The target, a thioredoxin from Synergistota: MIDLTKENCDAEVREEKNLPVVIDFWGPQCGPCMALKPLYEEMEKEFGDKVKFTAVDCSTNKRVAMSFRVMGLPTFLFFKDGVEVKRLMNQDCTAEAIKTEIQNLIA

The starting design, an 85-residue minibinder: PMIRDLEGLLEKARASPYVNIEEFDENYRAFLELRALYDKMDKGEKLSKAEKRRTDQLLDQLFDFLIAMNARTREGIARDKARNQ

The site on the target combined a helical stretch, carrying K62, R63, A65 and M66, with loops carrying R69, M71, G72, L73 and N90. It offered positive charges alongside hydrophobic side chains and exposed backbone. The starting binder met it mostly with helix 3, while D5 and L9 reached over from helix 1. All structures and binding effects described here were computed, and none were measured. Each design was made from the best one so far, called the parent, and compared with it.

The first design carried D56A, in binder helix 3. One would expect this variant to bind the target more weakly than the parent. The aspartate had formed a salt bridge with the target's R63, along with a backbone hydrogen bond. Alanine has no charge to offer an arginine, which may explain the loss, although the mutant could not be placed reliably on the target. D56 stayed.

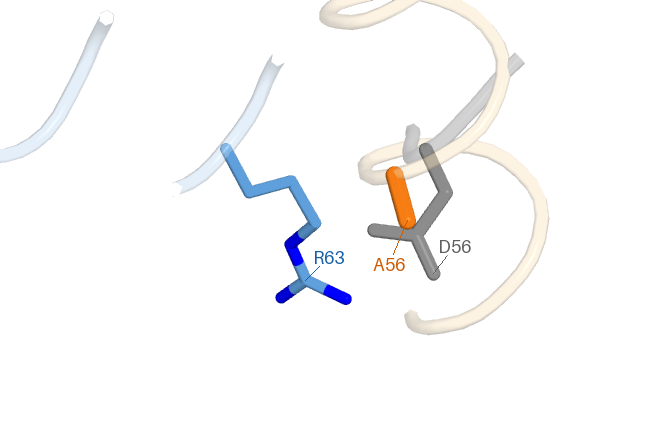
D56A beside the target's R63, with the old side chain in gray, the new one in orange and target residues in blue. Only one of the repeated predictions is pictured each time, with dashes for its possible hydrogen bonds; the text goes by what most predictions agree on, which may be fewer bonds.

Next came D5F, in helix 1, which was predicted to stabilize the complex greatly. The aspartate had made a salt bridge with the target's R69. Phenylalanine instead lay against both R69 and M71, and the binder's M2 and L6 gained contact with the target's M66. An arginine can partner an aromatic ring as well as an acid, and the broader packing seems to have outweighed the lost charge pair. This design became the parent.

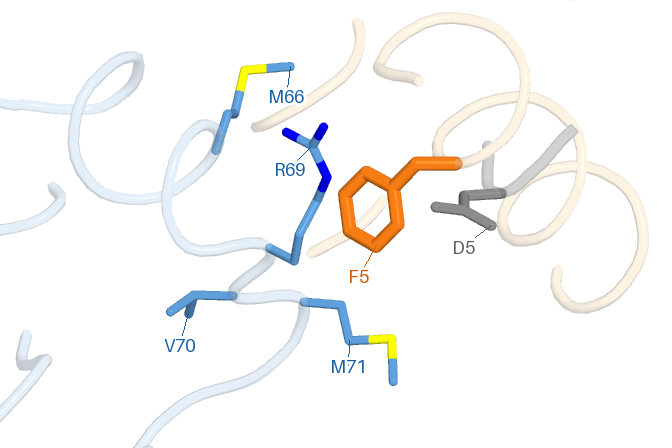
D5F with the target's M66, R69, V70 and M71.

L9E, a turn further along helix 1, made the modelled interaction stronger than the parent's. Leucine and glutamate both rested against the target's M71, and after the mutation the binder's L66 did too. Glutamate can pack through the carbon stem of its side chain while leaving its charge in water, which might suit a partly exposed position, but it formed no new salt bridge with the target. L9E was carried forward with D5F.

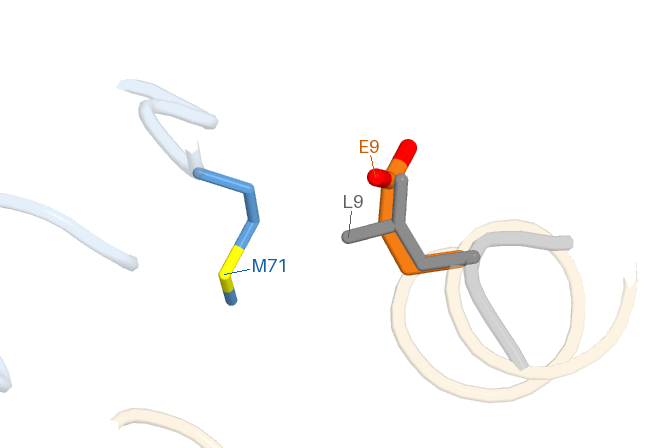
L9E next to the target's M71.

With M2I, near the start of helix 1, the predicted affinity trailed that of the parent. Methionine had nestled against the target's M66, whereas isoleucine only grazed M66 and R69. The binder's L6 also lost the target's M66, and its N70 lost the target's G72. A shorter, branched side chain probably could not match the reach of a flexible methionine. M2 was kept.

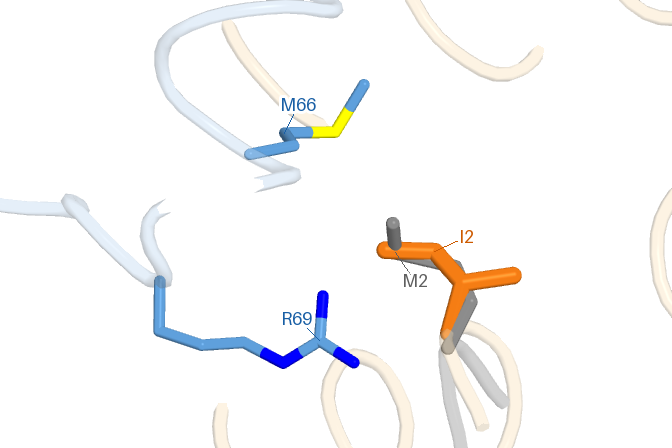
M2I with the target's M66 and R69.

The F63H variant, altered in helix 3, would be expected to bind less tightly than the parent. There the phenylalanine sat among the target's C58, K62, A65, M66 and M71. Histidine held on to K62, M66 and M71 but no longer reached C58 or A65. Its smaller, more polar ring was presumably a poorer match for this largely hydrophobic pocket, and the parent stood.

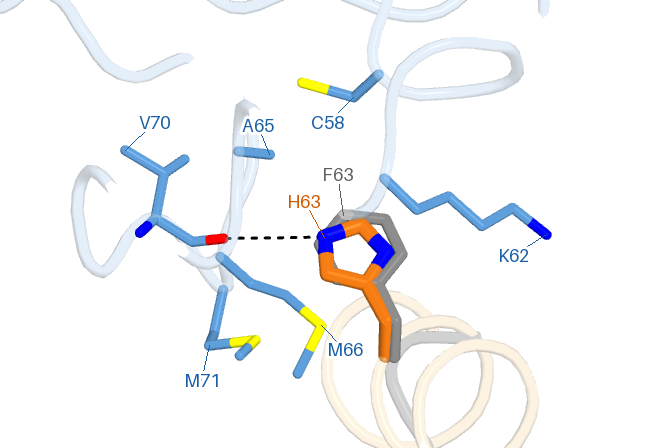
F63H among the target's C58, K62, A65, M66, V70 and M71.

F63I, at the same position, greatly destabilized the computed complex. Like histidine, isoleucine touched the target's K62, M66 and M71 and gave up C58 and A65. The disturbance also spread along the helix: binder residues D56, D60 and I67 lost their packing against the target's R63, K62 and G72, respectively. A new contact between the binder's R74 and the target's P32 evidently did not compensate, and the mutation was dropped.

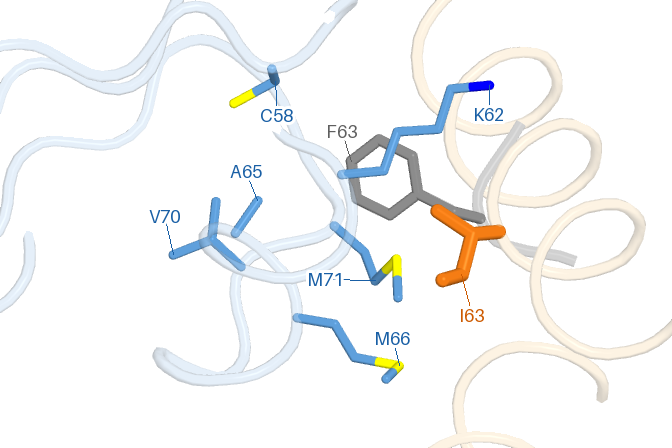
F63I with the target's C58, K62, A65, M66, V70 and M71.

Relative to the parent, F63N made the predicted interaction far weaker. No dependable bound arrangement emerged, so there were no new contacts to compare with those of the phenylalanine. On chemical grounds, a small polar amide would be a poor replacement for a large ring lying against the target's M66 and M71. The parent was retained.

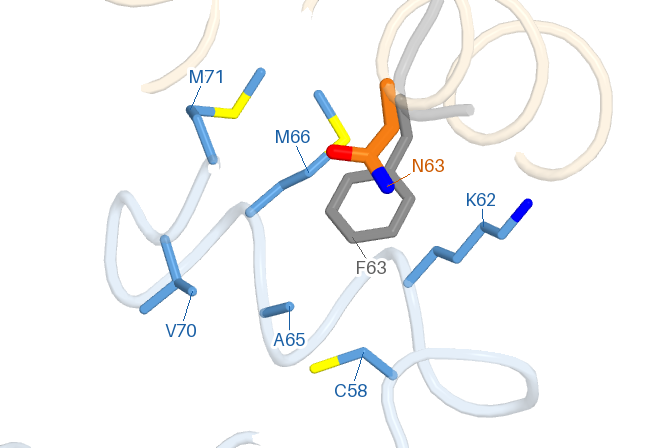
F63N and the target's C58, K62, A65, M66, V70 and M71.

The computed affinity with F63M fell far short of the parent's. This variant also lacked a well-defined position on the target, leaving the cause open. Methionine is hydrophobic and fairly large, so the result suggested that greasiness alone was not enough, and that the flat, rigid shape of phenylalanine mattered too. F63 remained.

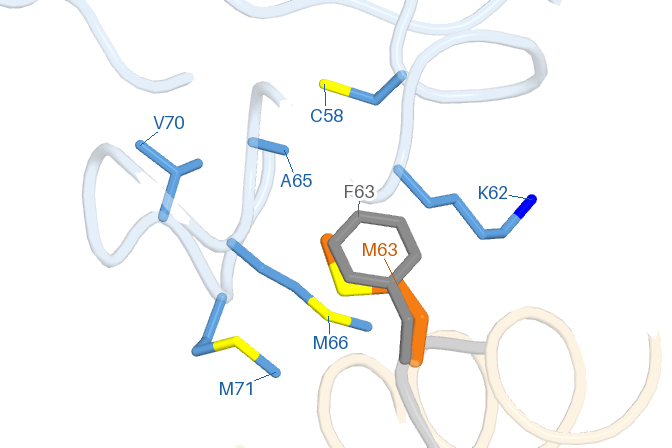
F63M alongside the target's C58, K62, A65, M66, V70 and M71.

D64Y changed the neighboring residue in helix 3, and one would expect it to bind much more weakly than the parent. The aspartate had leaned on the target's K62 and formed a salt bridge with it. Tyrosine removed the charge and added considerable bulk. Either could have been responsible, since the mutant gave no trustworthy complex to inspect. It was set aside.

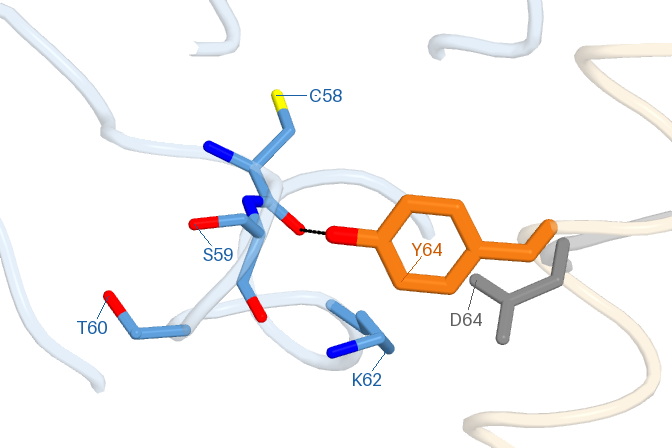
D64Y near the target's C58, S59, T60 and K62.

D56R, a charge reversal in helix 3, was predicted to destabilize the complex. The new arginine still made contact with the target's R63, as the aspartate had, but the salt bridge gave way to positive charges sitting close together. Taken with D56A, this pointed to the negative charge as the useful feature of position 56, and the aspartate was kept.

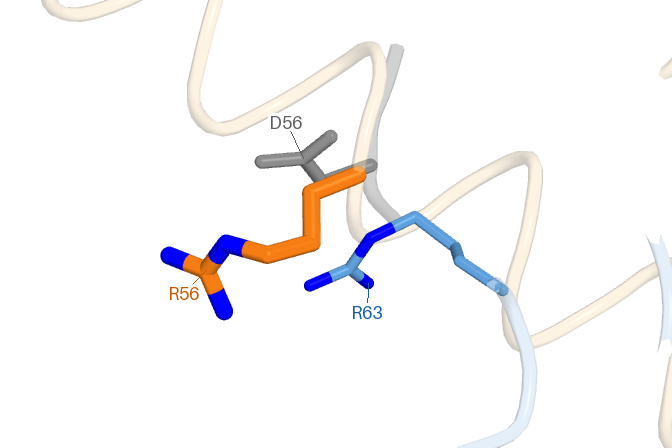
D56R beside the target's R63.

I67R, further along helix 3, made the modelled interaction much weaker than the parent's. Isoleucine had covered the target's loop at M71, G72 and L73, while arginine touched only M71. Binder residues L59, D60 and F63 also lost their packing against the target's R63, K62 and C58, respectively. A long, charged side chain probably sat badly where a compact hydrophobic one had fitted, unsettling its neighbors. I67 stayed.

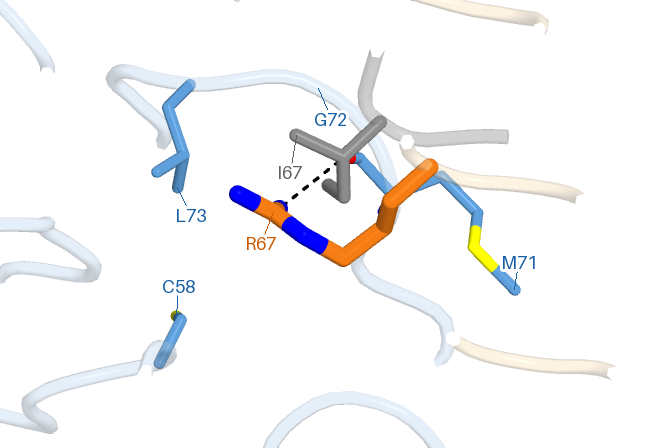
I67R with the target's C58, M71, G72 and L73.

Back in helix 1, E9A gave a predicted affinity about equal to the parent's. Alanine only brushed the target's M71, against which glutamate had rested, while the binder's N70 gained hydrogen bonds to the target's N90 and the backbone of L73. These changes may have offset each other. It is also possible that the earlier gain from L9E owed more to removing leucine than to adding glutamate. The parent kept E9.

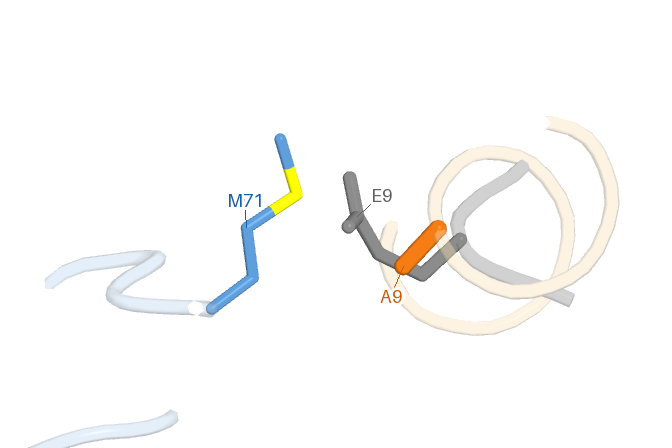
E9A next to the target's M71.

The N70L design, mutated in helix 3, would be expected to bind far less tightly than the parent. Asparagine had sat against the target's G72, and with leucine the binder could not be positioned with any certainty. N70 had made hydrogen bonds to the target in the starting design and in E9A, so this spot may favor a small polar side chain, though the parent's contacts alone did not explain so large a loss. N70 was retained.

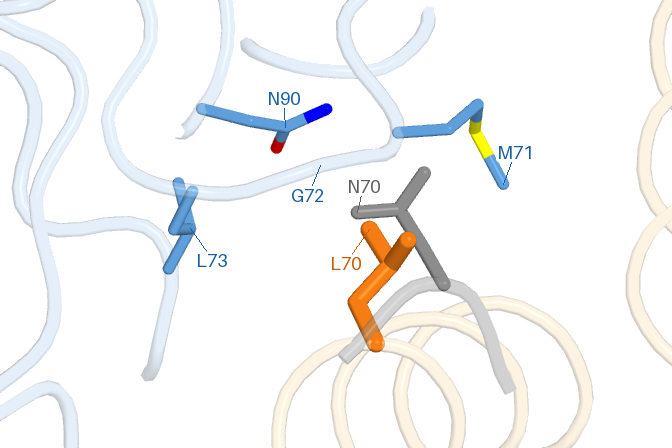
N70L with the target's M71, G72, L73 and N90.

F5W, in helix 1, left the computed stability of the complex essentially unchanged. Tryptophan kept the phenylalanine's contacts with the target's R69 and M71 and extended to M66 and V70. The position apparently had room for either aromatic ring, but touching more of the target brought no clear benefit. The parent continued with F5.

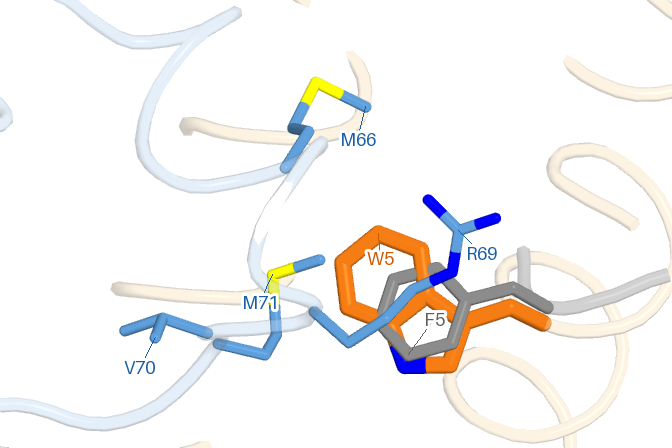
F5W with the target's M66, R69, V70 and M71.

Compared with the parent, F63Y in helix 3 weakened the predicted interaction. Tyrosine preserved the contacts with the target's K62, A65, M66 and M71 but lost C58, perhaps because its added hydroxyl was hard to accommodate. As with histidine, the penalty was smaller than for isoleucine, asparagine or methionine. That pattern suggested a pocket that preferred an aromatic ring, ideally one with no polar atoms. Phenylalanine stayed.

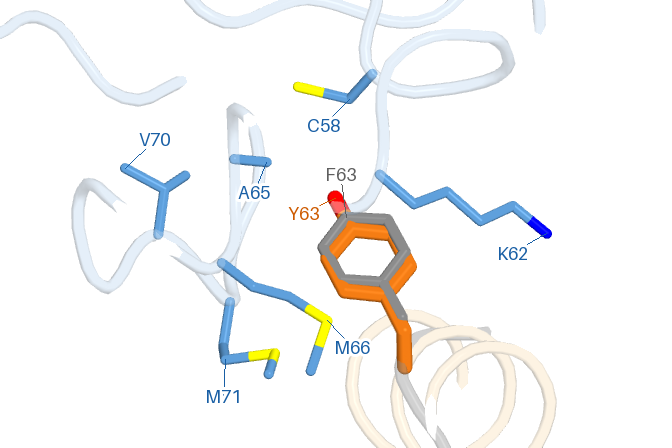
F63Y among the target's C58, K62, A65, M66, V70 and M71.

P1S changed the loop residue at the binder's N-terminus, and its predicted affinity exceeded the parent's. Proline and serine both made only glancing contact with the target's R69, so the contacts did not explain the gain. Serine often caps the start of a helix and might have helped helix 1 settle, but that is conjecture. P1S joined D5F and L9E in the new parent.

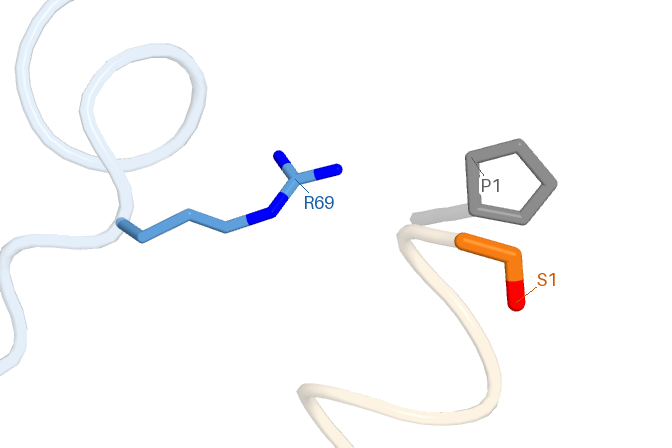
P1S near the target's R69.

One would expect D64Q, in helix 3, to bind far more weakly than this parent. Glutamine made no lasting contact with the target, whereas aspartate had both touched K62 and paired with its charge. Binder residues L6, L59 and D60 also lost their packing against the target's M66, R63 and K62, respectively, although the binder's D56 gained a backbone hydrogen bond to R63. With both glutamine and tyrosine faring badly, the charge of D64 looked important, and it was kept.

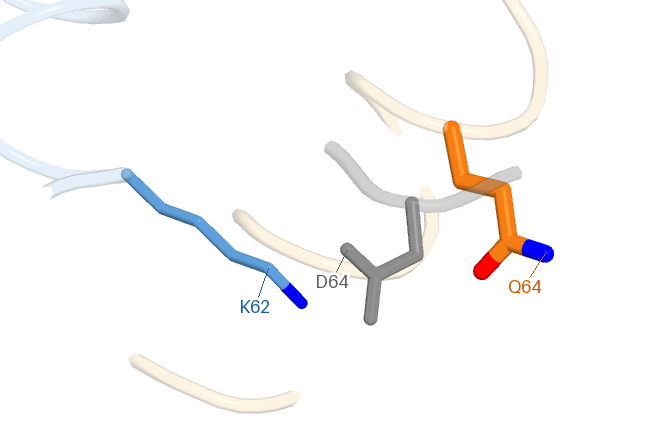
D64Q beside the target's K62.

F63I was then tried on the parent carrying S1, and it strongly destabilized the modelled complex. Isoleucine again kept the target's K62, M66 and M71 while losing C58 and A65. This time binder residues L6, I67 and R74 lost their packing against the target's M66, G72 and N90, respectively, and the binder's D56 gained a backbone hydrogen bond to the target's R63. The knock-on effects partly differed, but a branched side chain again seemed unable to stand in for the ring. The parent stood.

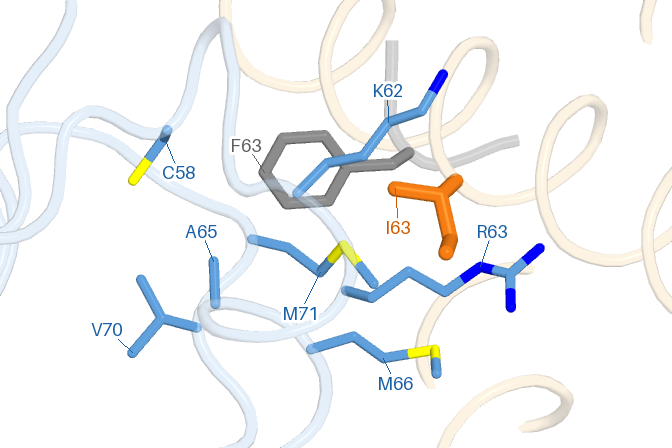
F63I with the target's C58, K62, R63, A65, M66, V70 and M71.

The best design overall carried P1S, D5F and L9E. It was predicted to bind far better than the starting design, with a confidently modelled interface.

Its sequence: SMIRFLEGELEKARASPYVNIEEFDENYRAFLELRALYDKMDKGEKLSKAEKRRTDQLLDQLFDFLIAMNARTREGIARDKARNQ

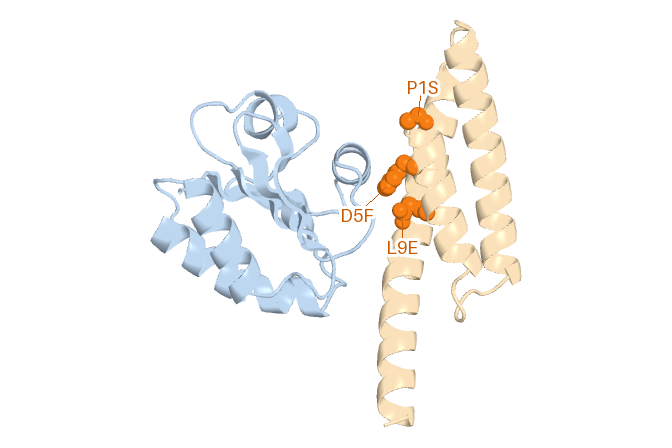
The whole final complex, with the target in pale blue, the binder in pale orange and the side chains changed by P1S, D5F and L9E as orange spheres.

Against this thioredoxin, the predictions favored a helix 3 with a hydrophobic center flanked by acids. Binder position 63 did best with phenylalanine, set among the target's C58, K62, A65, M66 and M71. Beside it, I67 covered the target's loop from M71 to L73, with the binder's L59 and L66 adding further packing. Aspartates at 56 and 60 paired with the target's R63, and the one at 64 with its K62. Further along, the binder's polar N70 sat against the target's G72, and its R74 hydrogen-bonded to the target's N90 and L73 backbone. Positions 59, 60, 66 and 74 were never varied, so their roles rested on contacts alone.

On helix 1, the predictions favored an aromatic residue at position 5, either phenylalanine or tryptophan, against the target's R69 and M71, and methionine over isoleucine at 2 to reach the target's M66. Glutamate and alanine served about equally at 9, and serine was preferred to proline at 1. The changes to avoid were removing the negative charge at 56 or 64, putting arginine at 67 or leucine at 70, and replacing the phenylalanine at 63, above all with a side chain that has no aromatic ring.